# Minibinder contacts on a putative restriction endonuclease domain

A strand tryptophan marks the edge of the binding site on this target, a putative restriction endonuclease domain-containing protein from Nocardioidaceae. Beside it lies a hydrophobic patch bordered by charged residues. All structures and binding outcomes here are computed, and none comes from an assay.

Target sequence: MEALQRIPMSWEEYLATPEHPRHEWVDGVVVVNPDPVWRHQRTARKLANAFDAVPGLFGSTSGNIRLPGNRVRIPDAYATTKPEGLFVDQPVLVVEVLSASTRSEDLLRKPPEYAAAGIEQFWIVDPEHRTLEVHRSVEGRWELLVRLDDATPSGDLAIGDHGTAHIDLLDLLDG

Starting binder: MSIERFYRENPEAKEDPEVAAELEAEILAALGLGPEDLSLEDPRVREVFANSRELAEEAKRRRRARQ

Folding the sequences together gives this model.
């Protein structure tokens, strides 16, 4: 397993570079994510659409989420109540769709960063193991709220007090 | 990579505790990655999720110590 490419870069240099939709900036380093395959992008898009259907929420893919310390992460999808600008500060939720090359970043590095940013929910889709988990932030720690899998393949999943999103895991992964 | 292998391959880290601490944190996270087996059901992943507040506070402390 190859680690993600990392390139030293100052914050000012990062802001001055051309569009970089798969470049994240973390504490003086750009983390370069590989191009996602079509299926991965489709899964993220379906989730963004589900969030966008909830009144008062705006779902999208590949947004620049600004975290404390000017760190910039680019989750596969997110939902926000304030859909404007180059950076999204404190979205309601973020989604990571796991792939072999990003598993460690998504499962080991990002969870503390997202929790520290005050993000309410963290959604993780694992296409390899065919699961979706929703975690809510409780005192800065991720608590499992709901899990979808082959035994429980669909549900109306609560997004705090913002509403619910209907998720069908088979459609999300295979449709 | 074990911690022992890490220091064998990066001997300069033994000479700077702050460099060593950061590299160890990154390598320990990567070591939790057995390259193809990391999943949400892995106890190491569950521990990261459950302790995210503490991990974030430790990372913040380390960044401040570097300034």

The 67-residue binder sets Phe49, on its third helix, against that tryptophan, target Trp142. The preceding loop places Leu38 and Leu40 along the target helix that carries Leu107 and Leu108. Each candidate introduces replacements into the parent sequence, the best binder so far, and is compared with it.

## The hydrophobic patch and the second helix

The first candidate combines E26Q and P35Q. Binder Glu26 has no steady contact, and Pro35 rests on target Met1. The pair is predicted to neither help nor hurt binding, and the parent sequence stays. The pose shifts, with Gln26 hydrogen bonding to target Arg6 and packing on Val29 and Arg109, while Gln35 has no lasting partner. These gains and losses may offset each other.

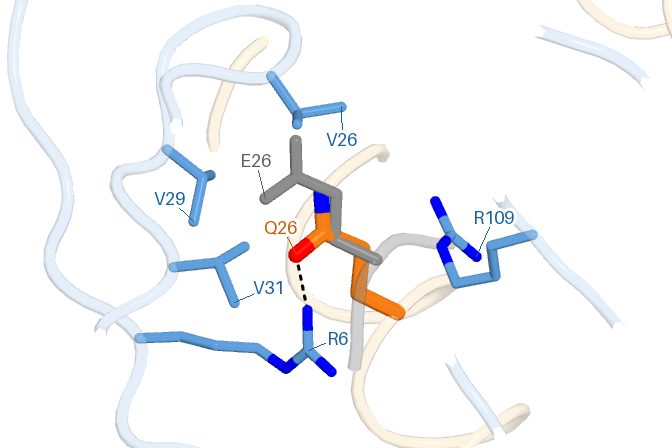
E26Q near target Arg6, Val29 and Arg109, with the old binder laid onto the new pose, the old side chain gray, the new one orange and target residues blue. Only one of the repeated predictions is pictured each time, with dashes for its possible hydrogen bonds; a bond that most other predictions lack is treated as absent in the text.

P35V, L40F and R63M come next. Binder Pro35 touches target Met1, Leu40 packs on target Leu107, Ile124 and Glu133, and Arg63 lies near the like-charged target Arg71. Predicted affinity is sharply reduced. Phe40 keeps Leu107 and Ile124 but loses Glu133, Val35 grazes target Ser104, and Met63 has no steady contact. An aromatic ring may fit the leucine's site poorly, although no replacement is isolated.

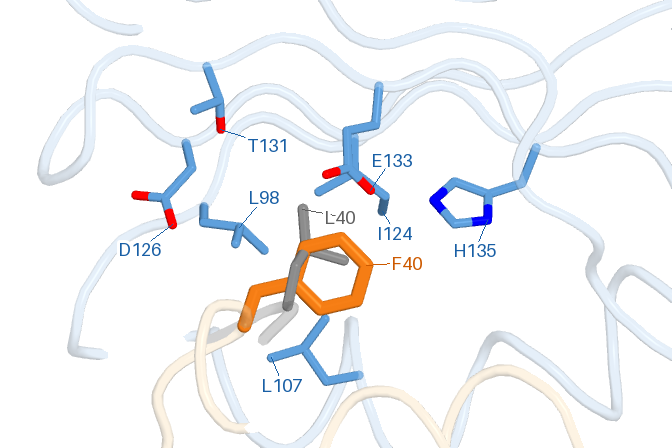
L40F among target Leu107, Ile124, Glu133 and His135.

F49L and S52G both alter the third helix. Binder Phe49 contacts target Leu107, Pro111, Phe122, Ile124, His135 and Trp142, and Ser52 packs on target Pro112. With both in place, the binder is predicted to bind better, and this becomes the parent sequence. Leu49 retains Pro111, Phe122, Ile124 and His135, Gly52 only brushes Pro112, and binder Glu15 gains a salt bridge with target Arg71. Smaller side chains may let the helix seat more comfortably, but neither can be credited alone.

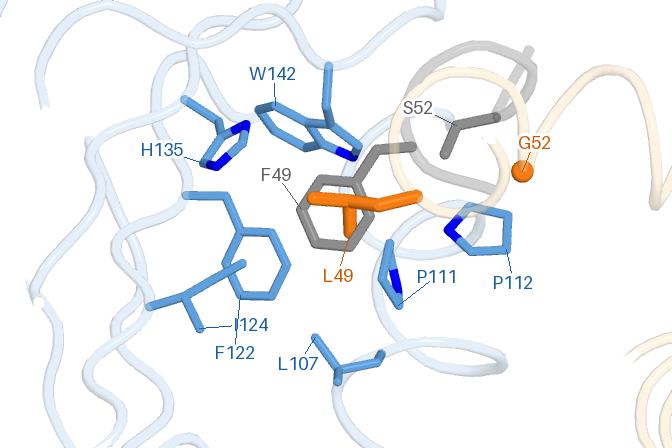
F49L and S52G beside target Pro111, Pro112, Phe122, His135 and Trp142.

Another candidate carries A20L, A21G and L40M. Both binder alanines skim target Arg109, while Leu40 sits on target Leu107, Ile124 and Glu133. The modelled complex is much less stable. Leu20 adds packing on target Arg109, Pro112 and Glu113, but Met40 loses Leu107, and binder Glu15 loses its salt bridge. Gly21 still skims Arg109 and may loosen its helix, compounding those losses.

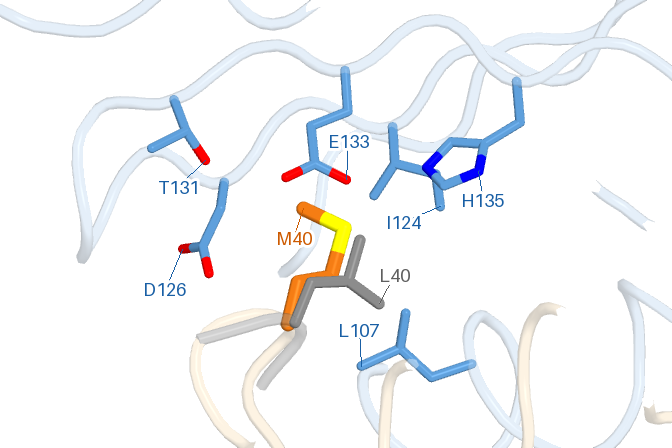
L40M near target Leu107, Ile124 and Glu133.

I27E changes a second-helix residue that packs on target Leu108. The predicted consequence for complex formation is a large loss. Glu27 forms a salt bridge with target Arg109, but the pose shifts and binder Glu15 leaves target Asp27 and Arg71. An exposed ion pair probably cannot repay the loss of nonpolar packing against Leu108.

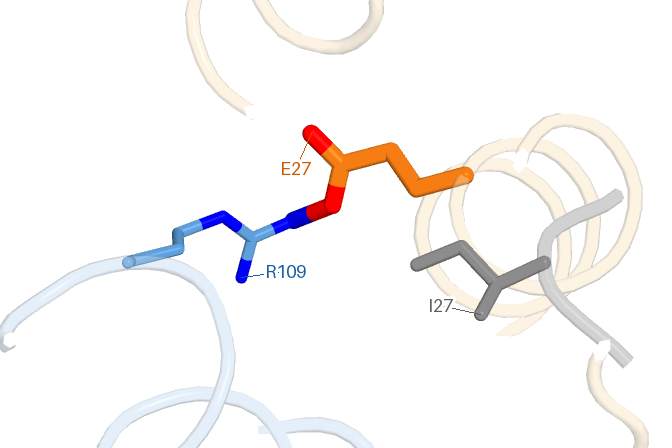
I27E and target Arg109, with the old binder laid onto the new pose.

E4A, L40N and L49R are made together. Binder Glu4 lies near the like-charged target Glu12, Leu40 covers target Leu107, Ile124 and Glu133, and Leu49 covers target Pro111, Phe122, Ile124 and His135. The combination is predicted to hurt binding severely. No reliable pose emerges, plausibly because an amide and a charge are costly to bury in this patch.

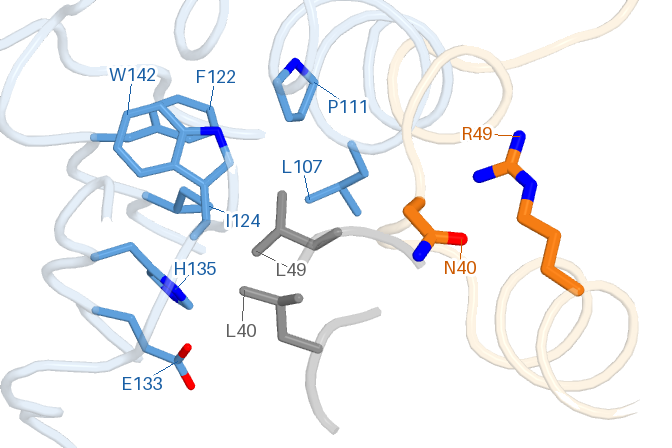
L49R and L40N laid onto the earlier pose, near target Leu107, Phe122, Ile124 and His135.

## The loop and the flanking helices

I3H and R53M affect opposite ends of the binder. Ile3 packs on target Trp11, and Arg53 on target Pro112 and Ala116. Computed affinity falls steeply. In a shifted pose, His3 has no steady contact, Met53 touches target Ala116 and Gly140, and binder Glu24 loses its salt bridge with target Arg109. The rearrangement may explain the decline, but this candidate does not separate the replacements.

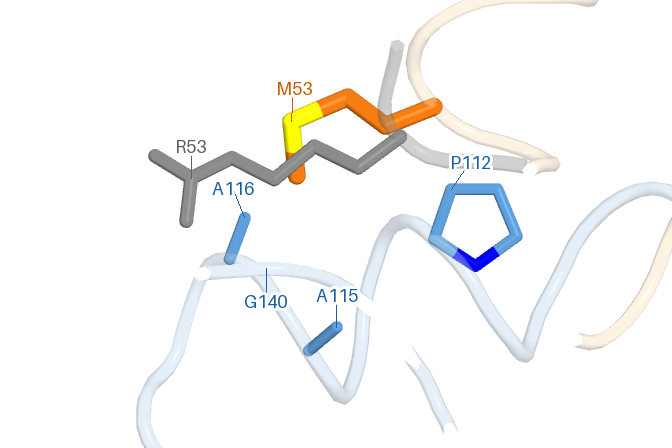
R53M near target Pro112, Ala116 and Gly140.

A21S accompanies the loop replacements E36K and L38T. Binder Ala21 skims target Arg109, and Glu36 touches target Met1 and Ala100. Leu38 packs on target Arg103, Ser104 and Leu108, with a backbone hydrogen bond to Arg103. This candidate is expected to bind far worse. Its placement is uncertain, but threonine would offer less nonpolar surface, and lysine would bring positive charge near Arg103.

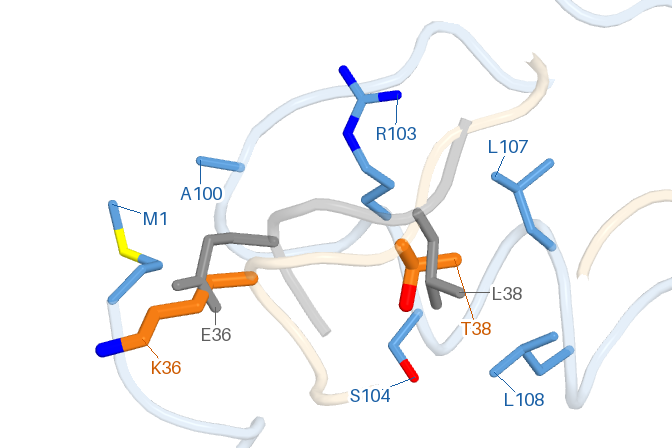
L38T and E36K near target Met1, Ala100, Arg103 and Leu108.

The next replacements are A21P, E24R and V45P. Binder Ala21 and Val45 lightly touch target Arg109 and Leu107, respectively, while Glu24 bonds to target Ser104 and forms a salt bridge with Arg109. The predicted complex is far less stable and has no dependable pose. Prolines may disrupt both helices, and Arg24 would turn an attraction into a repulsion.

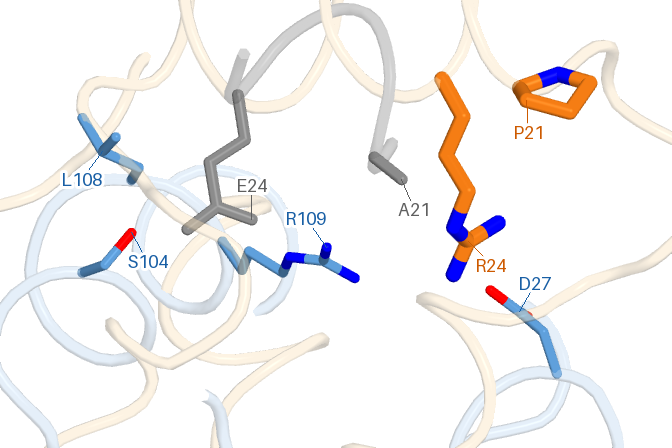
E24R and A21P laid onto the earlier pose, near target Ser104, Leu108 and Arg109.

E15P is paired with L40T. Binder Glu15 touches target Asp27 and forms a salt bridge with target Arg71, and Leu40 packs on target Leu107, Ile124 and Glu133. Complex formation suffers a large predicted loss. The model cannot place this binder with confidence. Proline removes the charge, and threonine is probably too short and polar to substitute for leucine.

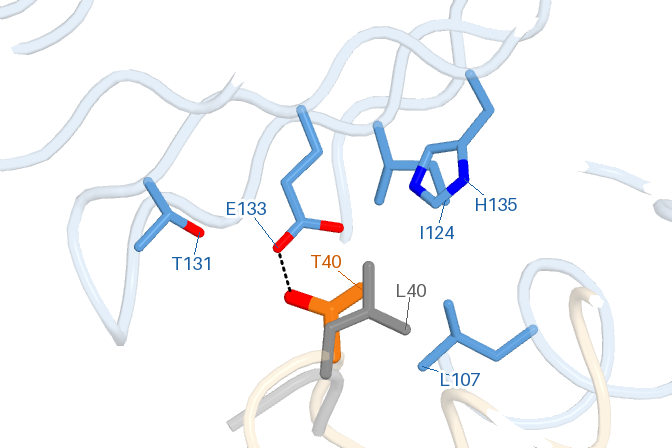
L40T near target Leu107, Ile124 and Glu133.

E24K, L40R and L49P alter the binder's contact with target Ser104 and Arg109 and both leucines flanking target Ile124. Together they are predicted to hurt binding greatly. Again no pose is trustworthy. Charge reversal beside Arg109, an arginine in the hydrophobic patch and a helical proline could each contribute.

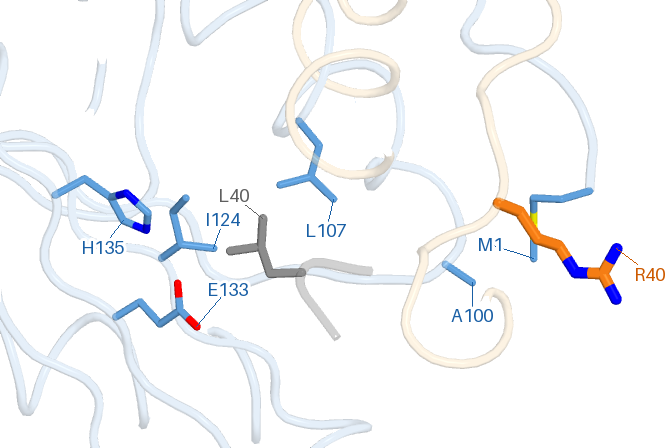
L40R laid onto the earlier pose, near target Leu107, Ile124 and Glu133.

P17Q, A21R and G52S change binder residues that only graze the target: Pro17 at Asp27 and Val29, Ala21 at Arg109, and Gly52 at Pro112. Predicted affinity improves, and this becomes the parent sequence. Gln17 packs on Val29, the restored Ser52 packs on Pro112, and Arg21 remains marginal. The pose shifts, so binder Glu15 leaves target Arg71, while binder Met1 hydrogen bonds to target Ser10 and Ile3 reaches target Met9 and Gly28. Replacing proline and glycine may steady the helices, though individual contributions are unresolved.

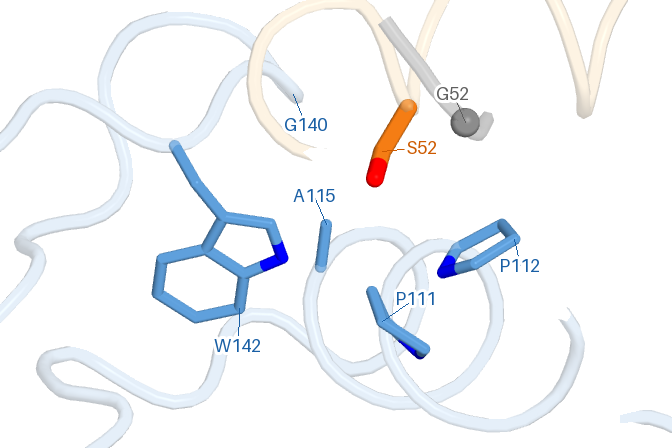
G52S beside target Pro111, Pro112 and Trp142.

## The third helix at the Arg141 edge

E36D is combined with R53G. Binder Glu36 packs on target Ala100. Arg53 forms a salt bridge with target Glu139, hydrogen bonds to the backbones of Glu139 and Gly140, and lies against the like-charged Arg141. The candidate is expected to bind about equally well and is not adopted. Asp36 makes only glancing contacts, Gly53 keeps the Gly140 backbone bond, and binder Glu54 loses its salt bridge with Arg141. Relief of repulsion may balance the lost attractions.

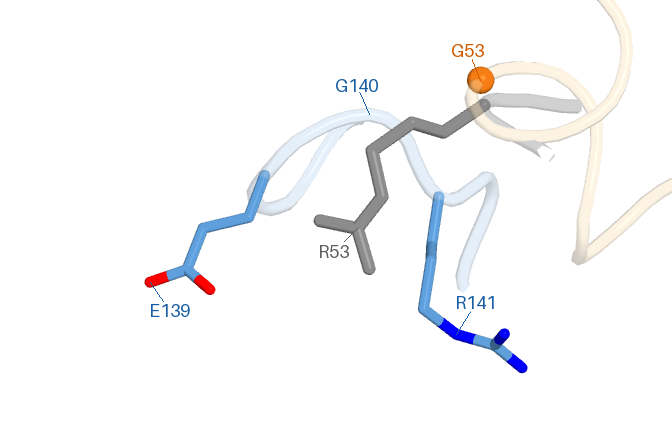
R53G beside target Glu139, Gly140 and Arg141.

E54Q neutralizes the binder residue that forms a salt bridge with target Arg141. The modelled complex is more stable, and this becomes the parent sequence. Gln54 makes little contact with Arg141. Binder Arg53 gives up its hydrogen bonds, moves away from Arg141 and packs on target Ala115, while Ser52 gains target Pro111 and Leu40 regains target Glu133. The salt bridge may have held the helix in a less favorable position.

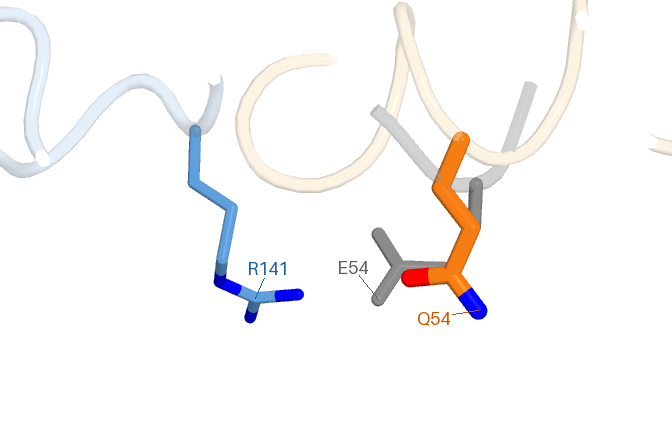
E54Q beside target Arg141.

## The first helix and the rim of the site

I3Y, P35I and R53G follow. Binder Ile3 packs on target Pro8, Met9 and Gly28, Pro35 brushes target Arg103 and Ser104, and Arg53 packs on target Ala115 and Ala116. The predicted effect on complex formation is a large loss. Tyr3 keeps only Pro8, Ile35 packs on Ser104, and Gly53 bonds to the target Gly140 backbone. Binder Phe6, Tyr7 and Asp16 also lose contacts. Since R53G appeared in a neutral candidate, tyrosine displacing the first helix is a possible cause, though the parent sequence differs.

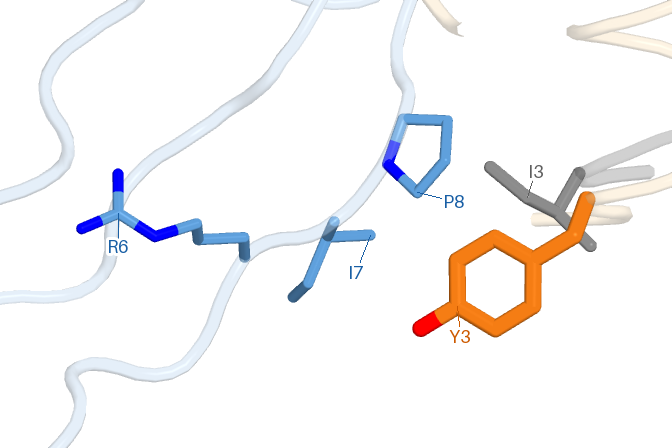
I3Y near target Arg6, Ile7 and Pro8, with the old binder laid onto the new pose.

A56P changes a third-helix residue resting on target Pro112. It is predicted to hurt binding badly. Pro56 still touches Pro112, but binder Arg53, Leu40 and Phe6 lose target Ala115, Glu133 and Asn70, respectively. Proline lacks the backbone hydrogen-bond donor a helix needs, so distortion probably spreads across the interface.

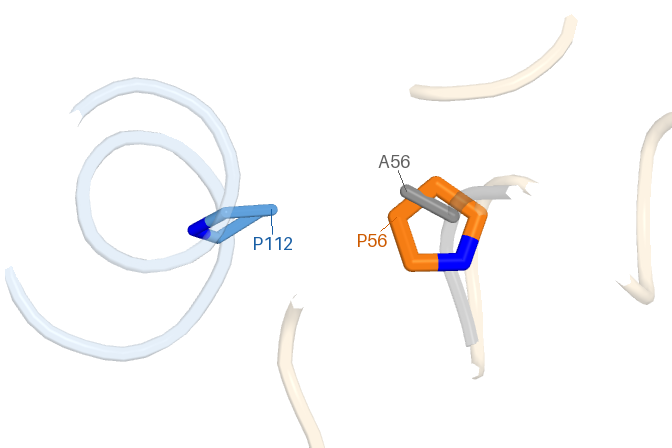
A56P against target Pro112.

I3H now appears alone, where binder Ile3 contacts target Pro8, Met9 and Gly28. Computed affinity is essentially unchanged, and the parent sequence stays. His3 keeps Pro8 and Met9, and binder Tyr7 gains packing on target Asp27. This tolerance suggests that R53M contributed to the earlier decline, although that candidate had a different parent sequence and pose.

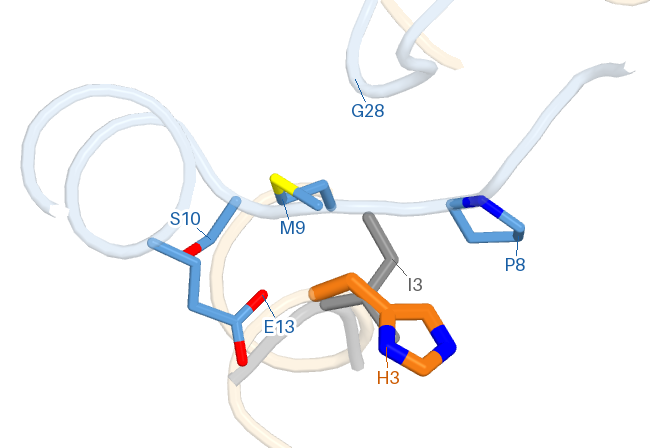
I3H near target Pro8, Met9 and Gly28.

Y7L is paired with E41G. Binder Tyr7 hydrogen bonds to the target Asp27 backbone and packs on Gly28. Glu41 touches target His129, lies near Glu133 and forms a salt bridge with Arg147. The binder is predicted to bind much worse, with no credible pose. Leucine cannot supply a side-chain hydrogen bond, and glycine removes the charge and may slacken the loop.

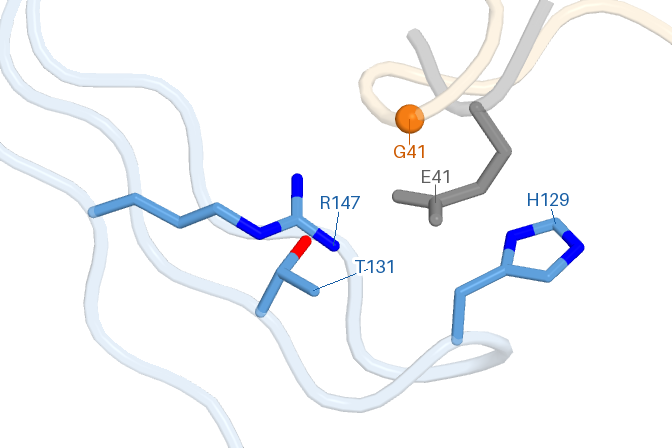
E41G near target His129, Thr131 and Arg147.

## The assembled interface

The best design is the E54Q candidate, which differs from the start by P17Q, A21R, F49L and E54Q. Its predicted binding is far better than the starting binder's, and its interface is modelled with confidence.

Final binder: MSIERFYRENPEAKEDQEVARELEAEILAALGLGPEDLSLEDPRVREVLANSRQLAEEAKRRRRARQ

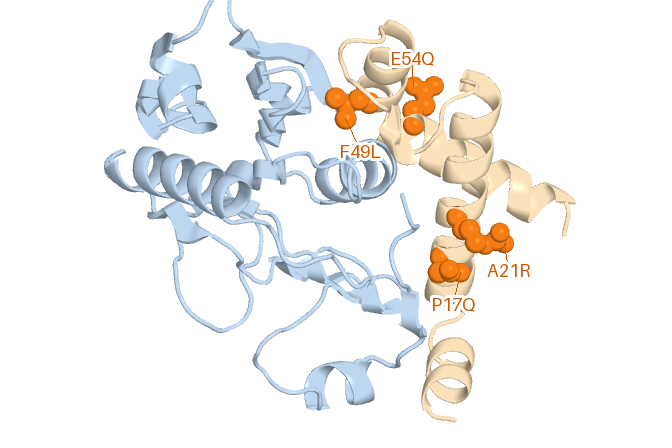
The whole final complex, with the target pale blue, the binder pale orange and side chains that differ from the start as orange spheres.

The predictions favor aliphatic side chains at the center: binder Leu49 against target Pro111, Phe122, Ile124, His135 and Trp142, Leu40 against target Leu107 and Ile124, and Ile27 and Leu38 against target Leu108. Every candidate that replaces Leu40 fares far worse, although each carries other changes. Small residues, binder Ser52 and Ala56, suit the surface at target Pro112.

Around this center, the favored design keeps binder Glu24 opposite target Arg109, Glu41 opposite target Arg147, and Tyr7 bonded to the target Asp27 backbone, though none is tested alone. Position 3 accepts isoleucine or histidine, and position 54 does better with glutamine than glutamate. The predictions argue against prolines within the contacting helices, polar or charged residues in the hydrophobic patch, and trading nonpolar packing for a salt bridge.